Client: The target is a bacterial chorismate mutase: MDIEDWREKIDKVDTQILELINKRSEFSIKIGQIKVHNGIPIHSPEREKTIMKRMQKINSGPLSDDGVLRIFERIIDESRKLEKDIAKNKISNKEEG

The starting antibody Fv is: VH: EVQLQESGPSLVKPSQTLSLTCSVTGDSITSNIWSWIRKFPGNKLEYMGYISSMGHTFYHPSLKSRISITRDTSKNQYYLQLNSVTTEDTATYYCARSDGGYWGQGTSVTVSS VL: DIVLTQSPATLSVTPGDSVSLSCRASQSVGNHLHWYQQKSHESPRLLIKYISTRVSGIPSRFSGSGSGTDFTLSINSVETEDFGMYFCQQALKSPKTFGGGTKLEIK

Predicted structure:
Amino acid sequence: MDIEDWREKIDKVDTQILELINKRSEFSIKIGQIKVHNGIPIHSPEREKTIMKRMQKINSGPLSDDGVLRIFERIIDESRKLEKDIAKNKISNKEEG
Amino acid sequence: EVQLQESGPSLVKPSQTLSLTCSVTGDSITSNIWSWIRKFPGNKLEYMGYISSMGHTFYHPSLKSRISITRDTSKNQYYLQLNSVTTEDTATYYCARSDGGYWGQGTSVTVSS
Amino acid sequence: DIVLTQSPATLSVTPGDSVSLSCRASQSVGNHLHWYQQKSHESPRLLIKYISTRVSGIPSRFSGSGSGTDFTLSINSVETEDFGMYFCQQALKSPKTFGGGTKLEIK
């Protein structure tokens, strides 16, 4: 296999990654709606710690635990932004429209 | 140039809390993963834990009940607290960027009555 | 924790000798194996990252090799400035761990 063959394989995997991240984001929006309804704070340090600990525990490489941490920190940061937008009612209004 | 410098006491009594500061210049503590590492008498190195760019922490399991790593992003500093110290905590303590490329000069801490 | 076993504990050599330092991991660490040098009264200095990549400024007499669980740091023609401690470190899994070190000393 040459470089172009490997790039084609990466492109297919990238599509799947994006689909899964957006699916995760949909779930984050639902959680954000519940938090707003019940008056629960959006930021959940204990939940974030649990996620990071679990991801590192199941990580088998070739990414290091540091690499997994960096990736999931970005994913969680984006999820928090979506939940904050729900608290402002902007995302939930767009989602229902 | 990235530089790290440890500061804190050189002598701590048993059962007290060891508190150390790492001052970072030339890089932001919100841009990397920042670690504490110690070297015991006899040249054994132990990775104690880290604080990430977003403030998440990891602690070595043997220290988990006693260790806390925190930060102050406005001062570009991060901190080590080690509770209930014993003479077995006598070591040289280093702060370091997690990639291993930059280390502080180290600070010698003795735990003694 | 992943245990790294370094051997020998001490190497006594004359400047100009070539040496090999061994690091063996209790499980595979992929390519996340790094080598540090620590001279007396100094902080650790990263020499080799990812098994074989010399850090900028490290002399070409230092080289690393190995895979999986068995790794070697080689020093061609030891110079007087090379005496000190050498540690391997795995950075695949938290907690990161260091080997017990090899002391390189003058004969």

Consultant: However plausible they seem, the structures and binding effects discussed here are computed predictions, not measurements.

Client: Trial 1 makes HC Y50T and HC S52R, with HC and LC marking the binder's heavy and light chains, each numbered sequentially. HC Y50 hydrogen-bonds to target Q56, HC S52 to target E73, and both rest against target L69. Is the interaction likely to be reinforced?

Consultant: No, likely undermined severely. HC R52 forms salt bridges with target D66 and E73, but HC T50 makes no lasting contact and HC I33 loses its packing. The new charge pairs apparently cannot make up for the disturbed fit.

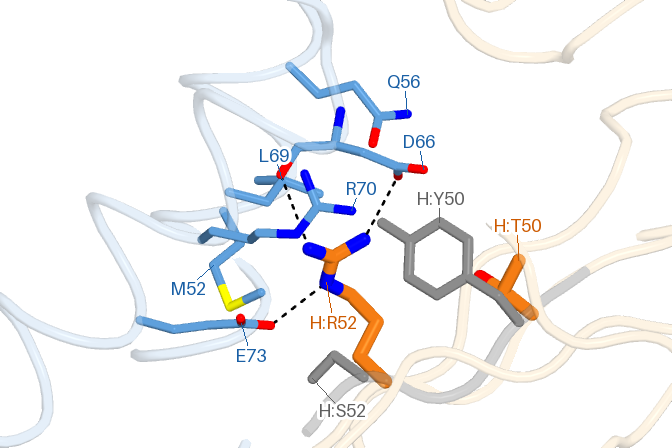
HC S52R and HC Y50T, with old side chains gray, new ones orange, and target residues including Q56, D66, L69 and E73 blue. Here and below, any dashes link polar atoms that lie close in one sampled model; the text follows the consensus of the predictions, so the two can differ.

Client: Trial 2 makes HC S52F, HC S53Y and LC S94T. Both HC serines hydrogen-bond to target E73, and the LC S94 backbone to target D65. How does this change affinity?

Consultant: It probably lowers it sharply. The rings lie against target R70 and its neighbors but lose the serines' bonds to E73. LC T94 adds a bond to target Q56, while HC Y50 loses its contacts. Aromatic bulk may crowd this stretch of helix.

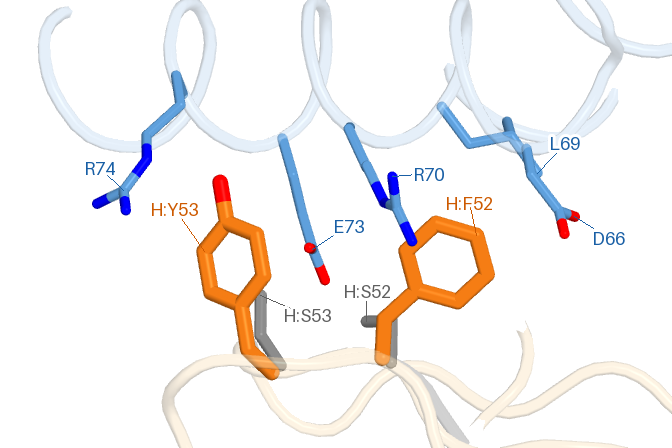
HC S52F and HC S53Y beside target L69, R70, E73 and R74.

Client: Trial 3 makes HC S53T, LC L92G and LC K93R. The serine bonds to target E73, and the leucine's backbone to target D65. The lysine pairs with D65 and bonds to the target backbone at Q56 and N59. State how the interaction alters.

Consultant: It is predicted to be greatly diminished. The substituted positions keep most of their bonds, though LC R93 misses target Q56, and HC H56 leaves target E73. Glycine might loosen the loop, but the contacts do not fully explain so large a drop.

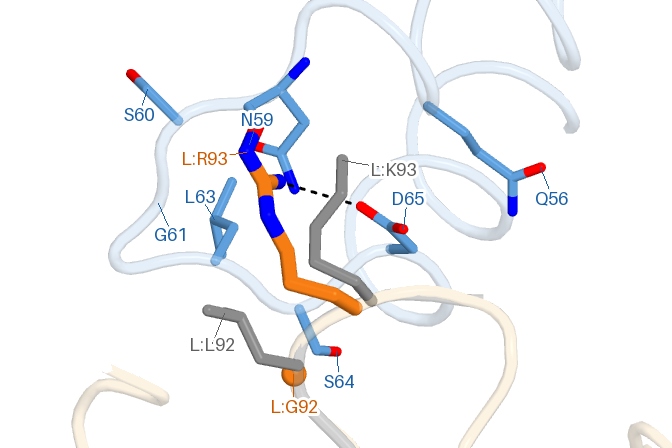
LC K93R and LC L92G near target Q56, N59 and D65.

Client: Trial 4 makes HC I33H, HC S98T and LC A91L. The isoleucine sits against target D66, L69 and R70, the serine bonds to D66, and the alanine grazes target S64. Is the interaction likely to be reinforced?

Consultant: No, likely undermined badly. The binder cannot be placed reliably, so its new contacts are unknown. Added bulk at these positions may fit poorly.

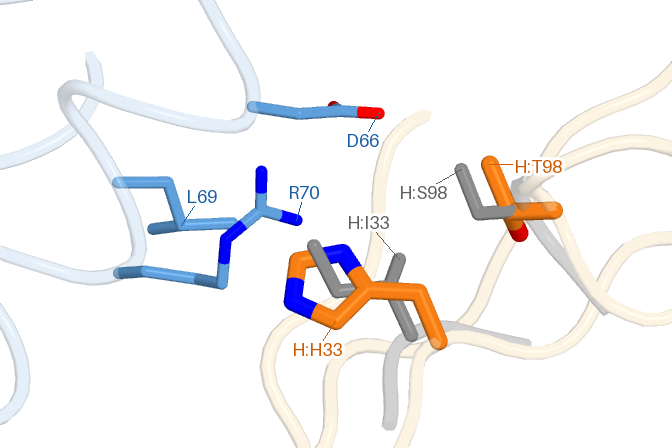
HC I33H and HC S98T with target D66, L69 and R70.

Client: Trial 5 makes HC S52T and HC S98G. The first serine contacts target L69 and E73, and the second bonds to target D66. How does affinity change?

Consultant: It probably falls. HC T52 still bonds to target E73, but HC G98 has no hydroxyl to offer target D66, and HC I33 slips off target L69 and R70. Either the missing bond or the shifted packing could be responsible.

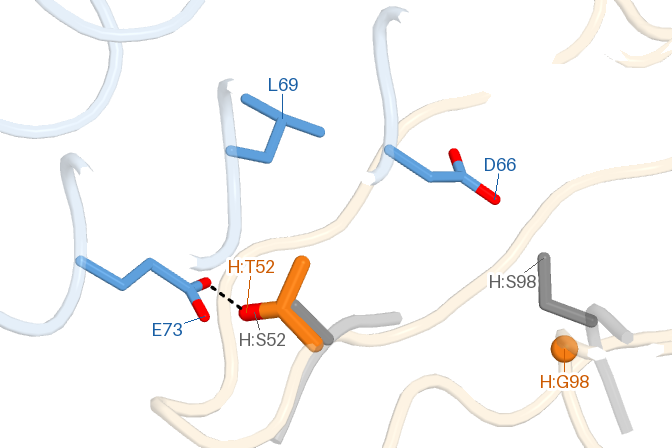
HC S52T and HC S98G beside target D66, L69 and E73.

Client: Trial 6 makes HC S98N and LC L92K. The serine bonds to target D66, and the leucine meets target D65 backbone to backbone. State how these substitutions alter the interaction.

Consultant: They are expected to leave it essentially unaltered, so the starting design remains the incumbent. Both bonds survive, though HC I33 and HC S52 lose some packing. Asparagine can plausibly replace serine as a hydrogen-bond donor, and a backbone bond needs no particular side chain.

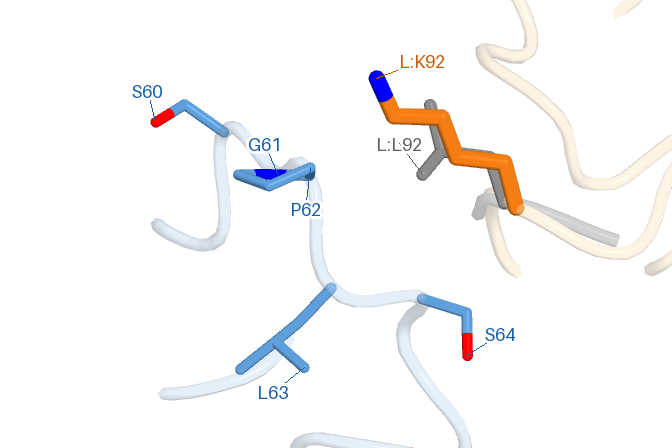
LC L92K beside the target loop from S60 to S64.

Client: Trial 7 makes HC F58S, LC L92V and LC K96R. The phenylalanine brushes target Q56, the leucine's backbone bonds to target D65, and the lysine forms a salt bridge with target D66. Is reinforcement likely?

Consultant: No, the interaction is likely much weakened, and no dependable binding arrangement emerges. Arginine preserves the charge, so altered shape or the missing aromatic ring may matter, but the effects cannot be separated.

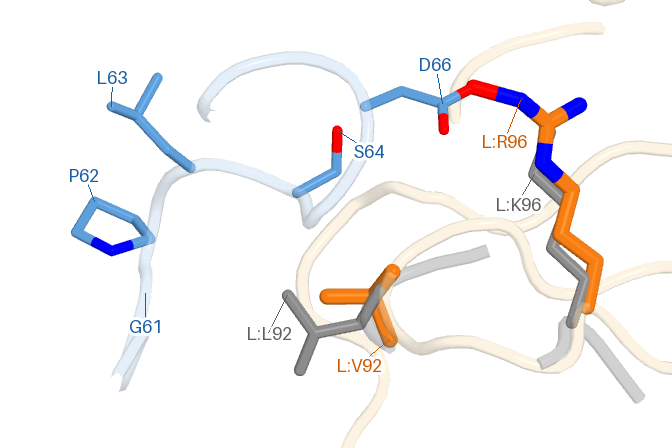
LC L92V and LC K96R with target G61 to S64 and D66.

Client: Trial 8 makes HC S52T, HC S98V and LC K93P. The serines bond to target E73 and D66 respectively, and the lysine holds target Q56, N59 and D65. How does this change affinity?

Consultant: It probably lowers it greatly, leaving the binder's position uncertain. Valine lacks serine's hydroxyl, while proline removes a positive charge and constrains the backbone, so the target's acidic D65 and D66 may be left short of partners.

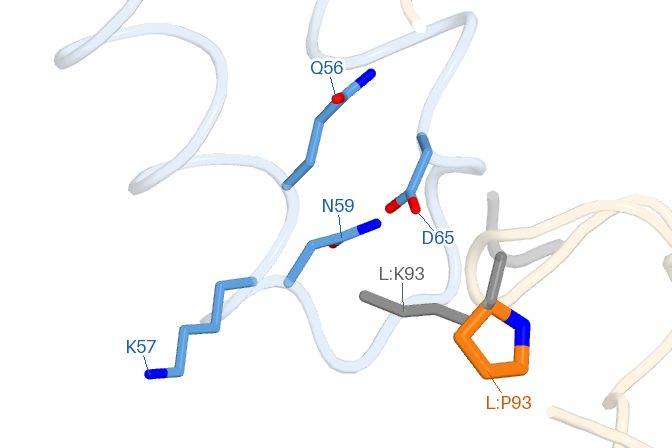
LC K93P, laid onto the earlier design's pose, near target Q56, K57, N59 and D65.

Client: Trial 9 makes LC G30Y and LC L92K. The glycine has no stable contact, and the leucine has its backbone bond to target D65. State how the interaction alters.

Consultant: It is predicted to be enhanced, and both substitutions enter the incumbent. LC Y30 bonds to the backbone of target S60 and lies against G61 and P62. LC K92 keeps its bond to target D65 and adds bonds to the target backbone at G61 and L63, although LC K93 releases target N59.

An exposed loop offers backbone carbonyls to hydrogen-bond donors, and its glycine and proline give a ring a surface to rest on, which probably explains the gain. LC L92K brings no benefit alongside HC S98N in trial 6, hinting that the tyrosine matters, alone or in partnership.

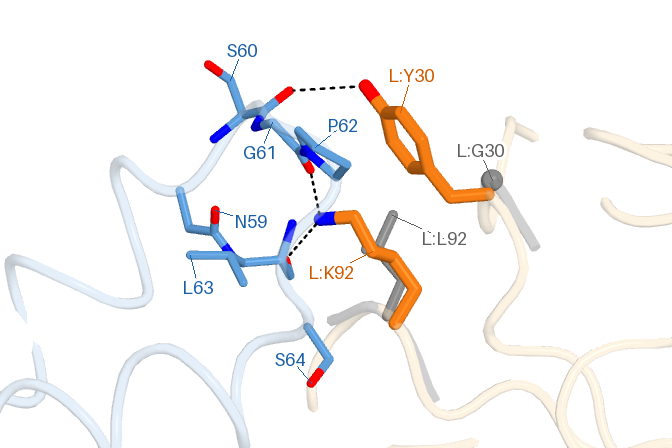
LC L92K and LC G30Y along the target loop from N59 to S64.

Client: Trial 10 adds HC I33D, HC S53M and LC A91H to that incumbent. The isoleucine touches target D66, L69 and R70, the serine bonds to target E73, and the alanine skims target S64. Is the interaction likely to be reinforced?

Consultant: No, likely undermined heavily. HC D33 trades its packing for a salt bridge with target R70, HC M53 finds no steady partner, and LC H91 remains marginal. HC Y50 also switches from target Q56 to D66. An acid so near D66 may be a poor exchange for nonpolar contact.

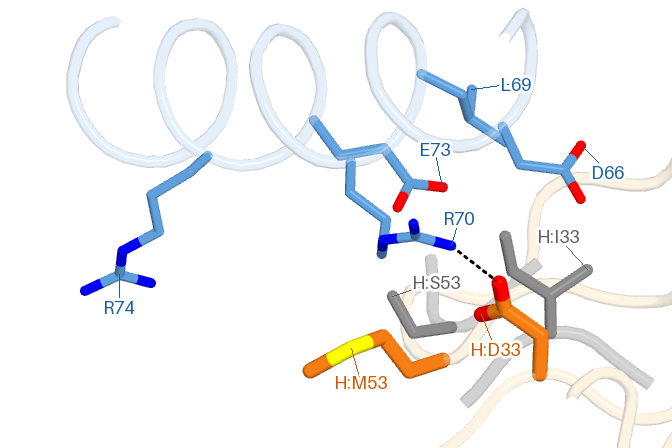
HC I33D and HC S53M near target D66, L69, R70 and E73.

Client: Trial 11 makes HC H56R, LC Y30G and LC K92R. The histidine bonds to target E48 and E73 and touches M52, while the tyrosine and lysine hold the target loop around G61. How does affinity change?

Consultant: It probably drops steeply, with no trustworthy model of the complex. Removing the tyrosine presumably gives up its loop contacts, and either arginine could add to the harm.

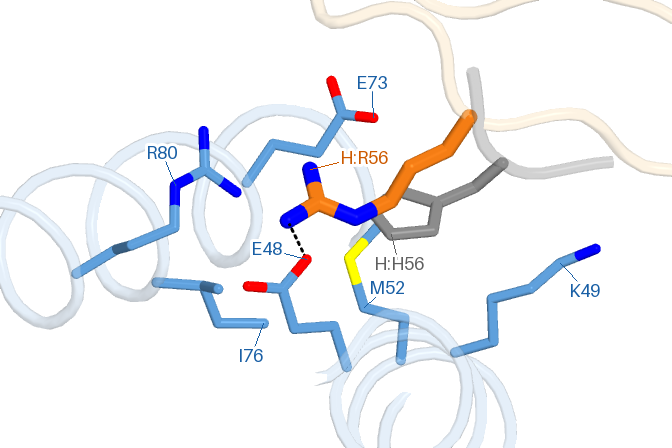
HC H56R among target E48, M52, E73 and R80.

Client: Trial 12 makes HC I33D, LC H32N and LC K93E. The isoleucine covers target D66, L69 and R70, the histidine contacts target P62 and S64, and the lysine engages target Q56 and D65. State how the interaction alters.

Consultant: It is expected to be strongly diminished, and the contacts are too uncertain to describe. Repulsion is a reasonable guess, since the new carboxylates would face target D65 and D66.

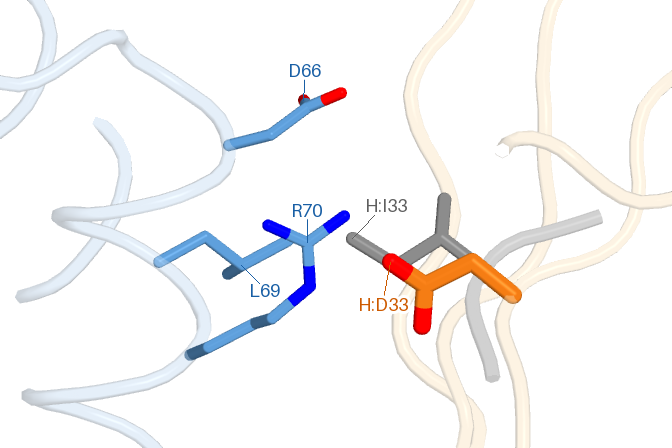
HC I33D with target D66, L69 and R70.

Client: Trial 13 makes HC Y50N, LC H32V and LC A91R. The tyrosine contacts target Q56 and L69, the histidine bonds to the backbone of target P62, and the alanine just reaches target S64. Is reinforcement likely?

Consultant: No, binding is likely far weaker, and the binder finds no convincing orientation. Losing both rings may strip away packing and hydrogen bonds, while arginine may not fit where alanine sits.

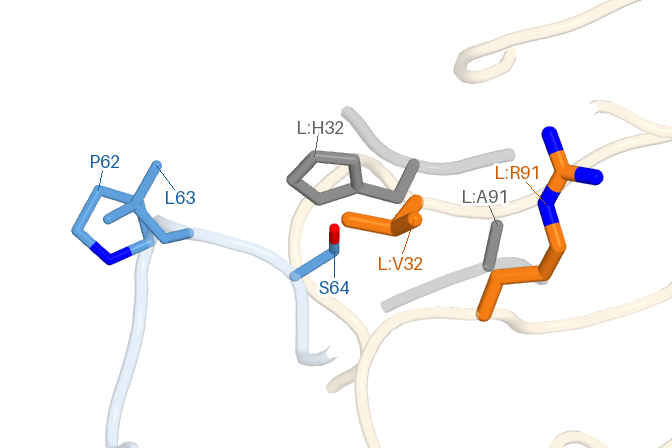
LC H32V and LC A91R beside target P62, L63 and S64.

Client: Trial 14 makes HC I29V, HC S53P and HC H56Y. The isoleucine has no lasting target contact, the serine bonds to target E73, and the histidine to target E48 and E73. How does this change affinity?

Consultant: It probably leaves it about unchanged, so the incumbent stays. HC V29 remains out of contact, HC P53 only grazes target E73, and HC Y56 leans on target K49 and M52. The lost hydrogen bonds may be dispensable, or the new packing may offset them.

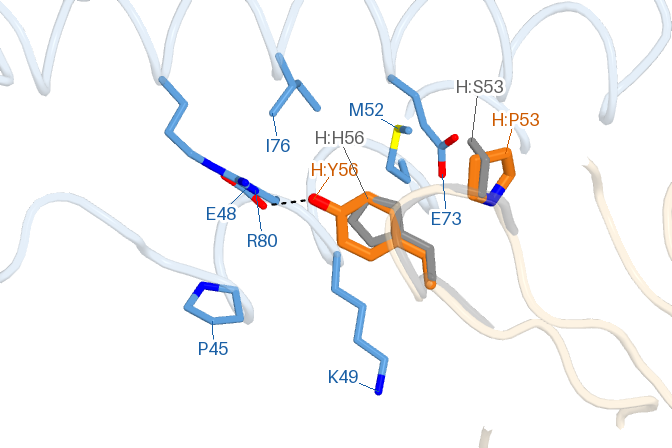
HC H56Y and HC S53P near target E48, K49, M52 and E73.

Client: Trial 15 makes HC S53P, LC K93R and LC P95N. The serine bonds to target E73, the lysine engages target Q56 and D65, and the proline has no regular target partner. State how the interaction alters.

Consultant: It is predicted to be enhanced, and all three substitutions carry forward. LC R93 keeps the lysine's contacts and regains the backbone of target N59. LC N95 stays out of contact, but neighboring LC S94 gains a bond to target Q56. HC P53 gives up its bond to target E73, while the HC M54 backbone gains one.

Arginine's broad tip can serve several acceptors, and the proline changes may reshape both loops. Still, LC K93R and HC S53P each appear earlier without a gain, so the credit belongs to the combination.

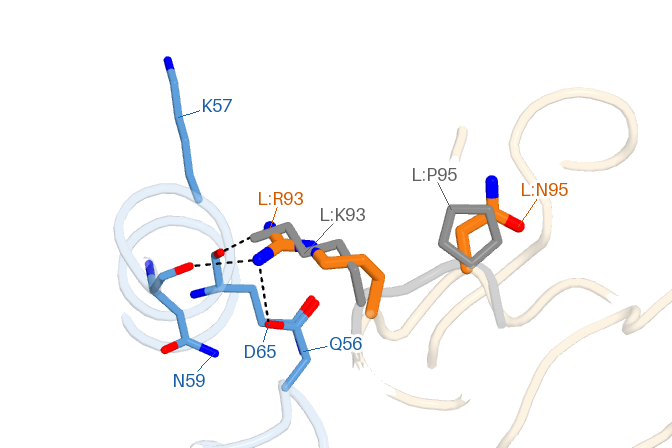
LC K93R and LC P95N near target Q56, K57, N59 and D65.

Client: Trial 16 makes HC Y50S and HC S52Y. The tyrosine bonds to target Q56, the serine to target E73, and both touch target L69. Is the interaction likely to be reinforced by the swap?

Consultant: No, likely undermined. HC Y52 reaches target D66 and L69, but the original hydrogen bonds disappear, HC S50 makes no firm contact, and HC I33 leaves target L69. The large and small side chains do not appear interchangeable.

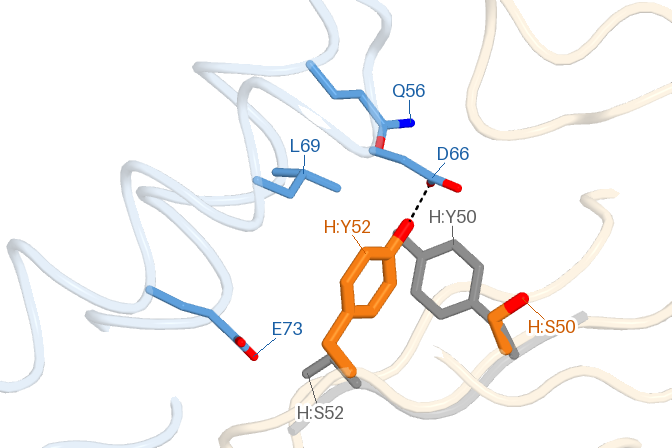
HC S52Y and HC Y50S with target Q56, D66, L69 and E73.

Client: Trial 17 makes HC Y50K, LC R93G and LC S94H. The tyrosine contacts target Q56 and L69, the arginine holds target Q56, N59 and D65, and the serine bonds to Q56 and D65. How does affinity change?

Consultant: It probably falls. HC K50 pairs with target D66, and LC H94 settles against target Q56, D65 and L69, but LC G93 hardly reaches D65. The lost arginine salt bridge and hydrogen bonds to target Q56 seem to outweigh the additions.

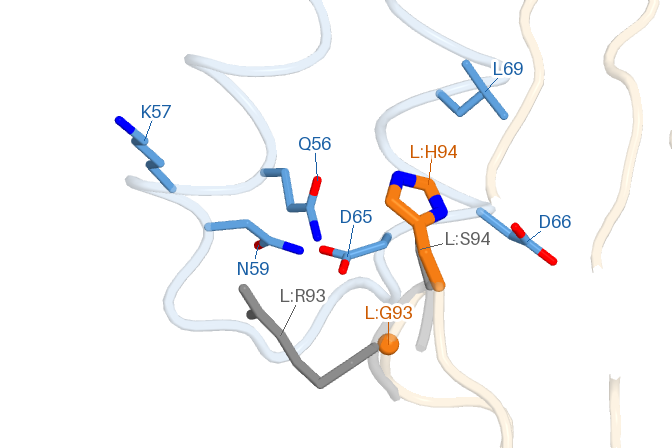
LC S94H and LC R93G beside target Q56, N59, D65 and L69.

Client: Which design comes out best overall?

Consultant: The incumbent from trial 15, carrying HC S53P, LC G30Y, LC L92K, LC K93R and LC P95N. It is predicted to bind far better than the start, with a confidently modelled interface: VH: EVQLQESGPSLVKPSQTLSLTCSVTGDSITSNIWSWIRKFPGNKLEYMGYISPMGHTFYHPSLKSRISITRDTSKNQYYLQLNSVTTEDTATYYCARSDGGYWGQGTSVTVSS VL: DIVLTQSPATLSVTPGDSVSLSCRASQSVYNHLHWYQQKSHESPRLLIKYISTRVSGIPSRFSGSGSGTDFTLSINSVETEDFGMYFCQQAKRSNKTFGGGTKLEIK

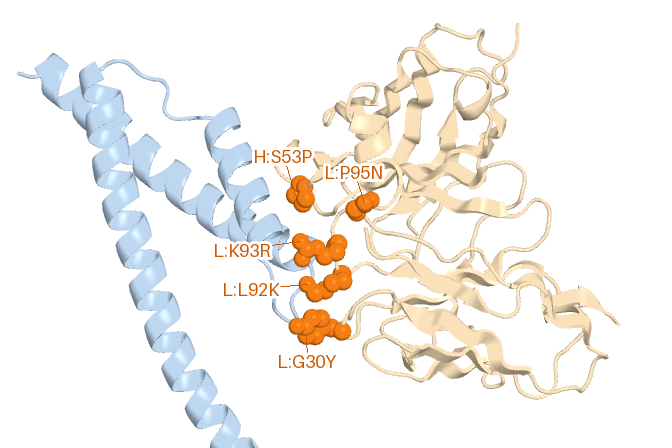
The final complex, with the target pale blue, the binder pale orange, and side chains that differ from the start as orange spheres.

Client: What does this target want from a binder?

Consultant: The predictions favor rings and hydrogen-bond donors along the target loop from N59 to S64, supplied by LC Y30, LC H32 and LC K92. They favor positive side chains at LC 93 and LC 96 facing target D65 and D66, with a small polar donor at HC 98. Around target L69, they favor nonpolar HC I33, aromatic HC Y50 and small HC S52, whose hydroxyl meets target E73. HC 53 and HC 56 appear more adaptable.

Because the substitutions come in groups, the warnings are tentative: avoid bulk at HC 52 or LC 91, acids facing the target's aspartates, glycine or proline at LC 93, and giving up the packing at HC 33 or HC 50 for a new salt bridge.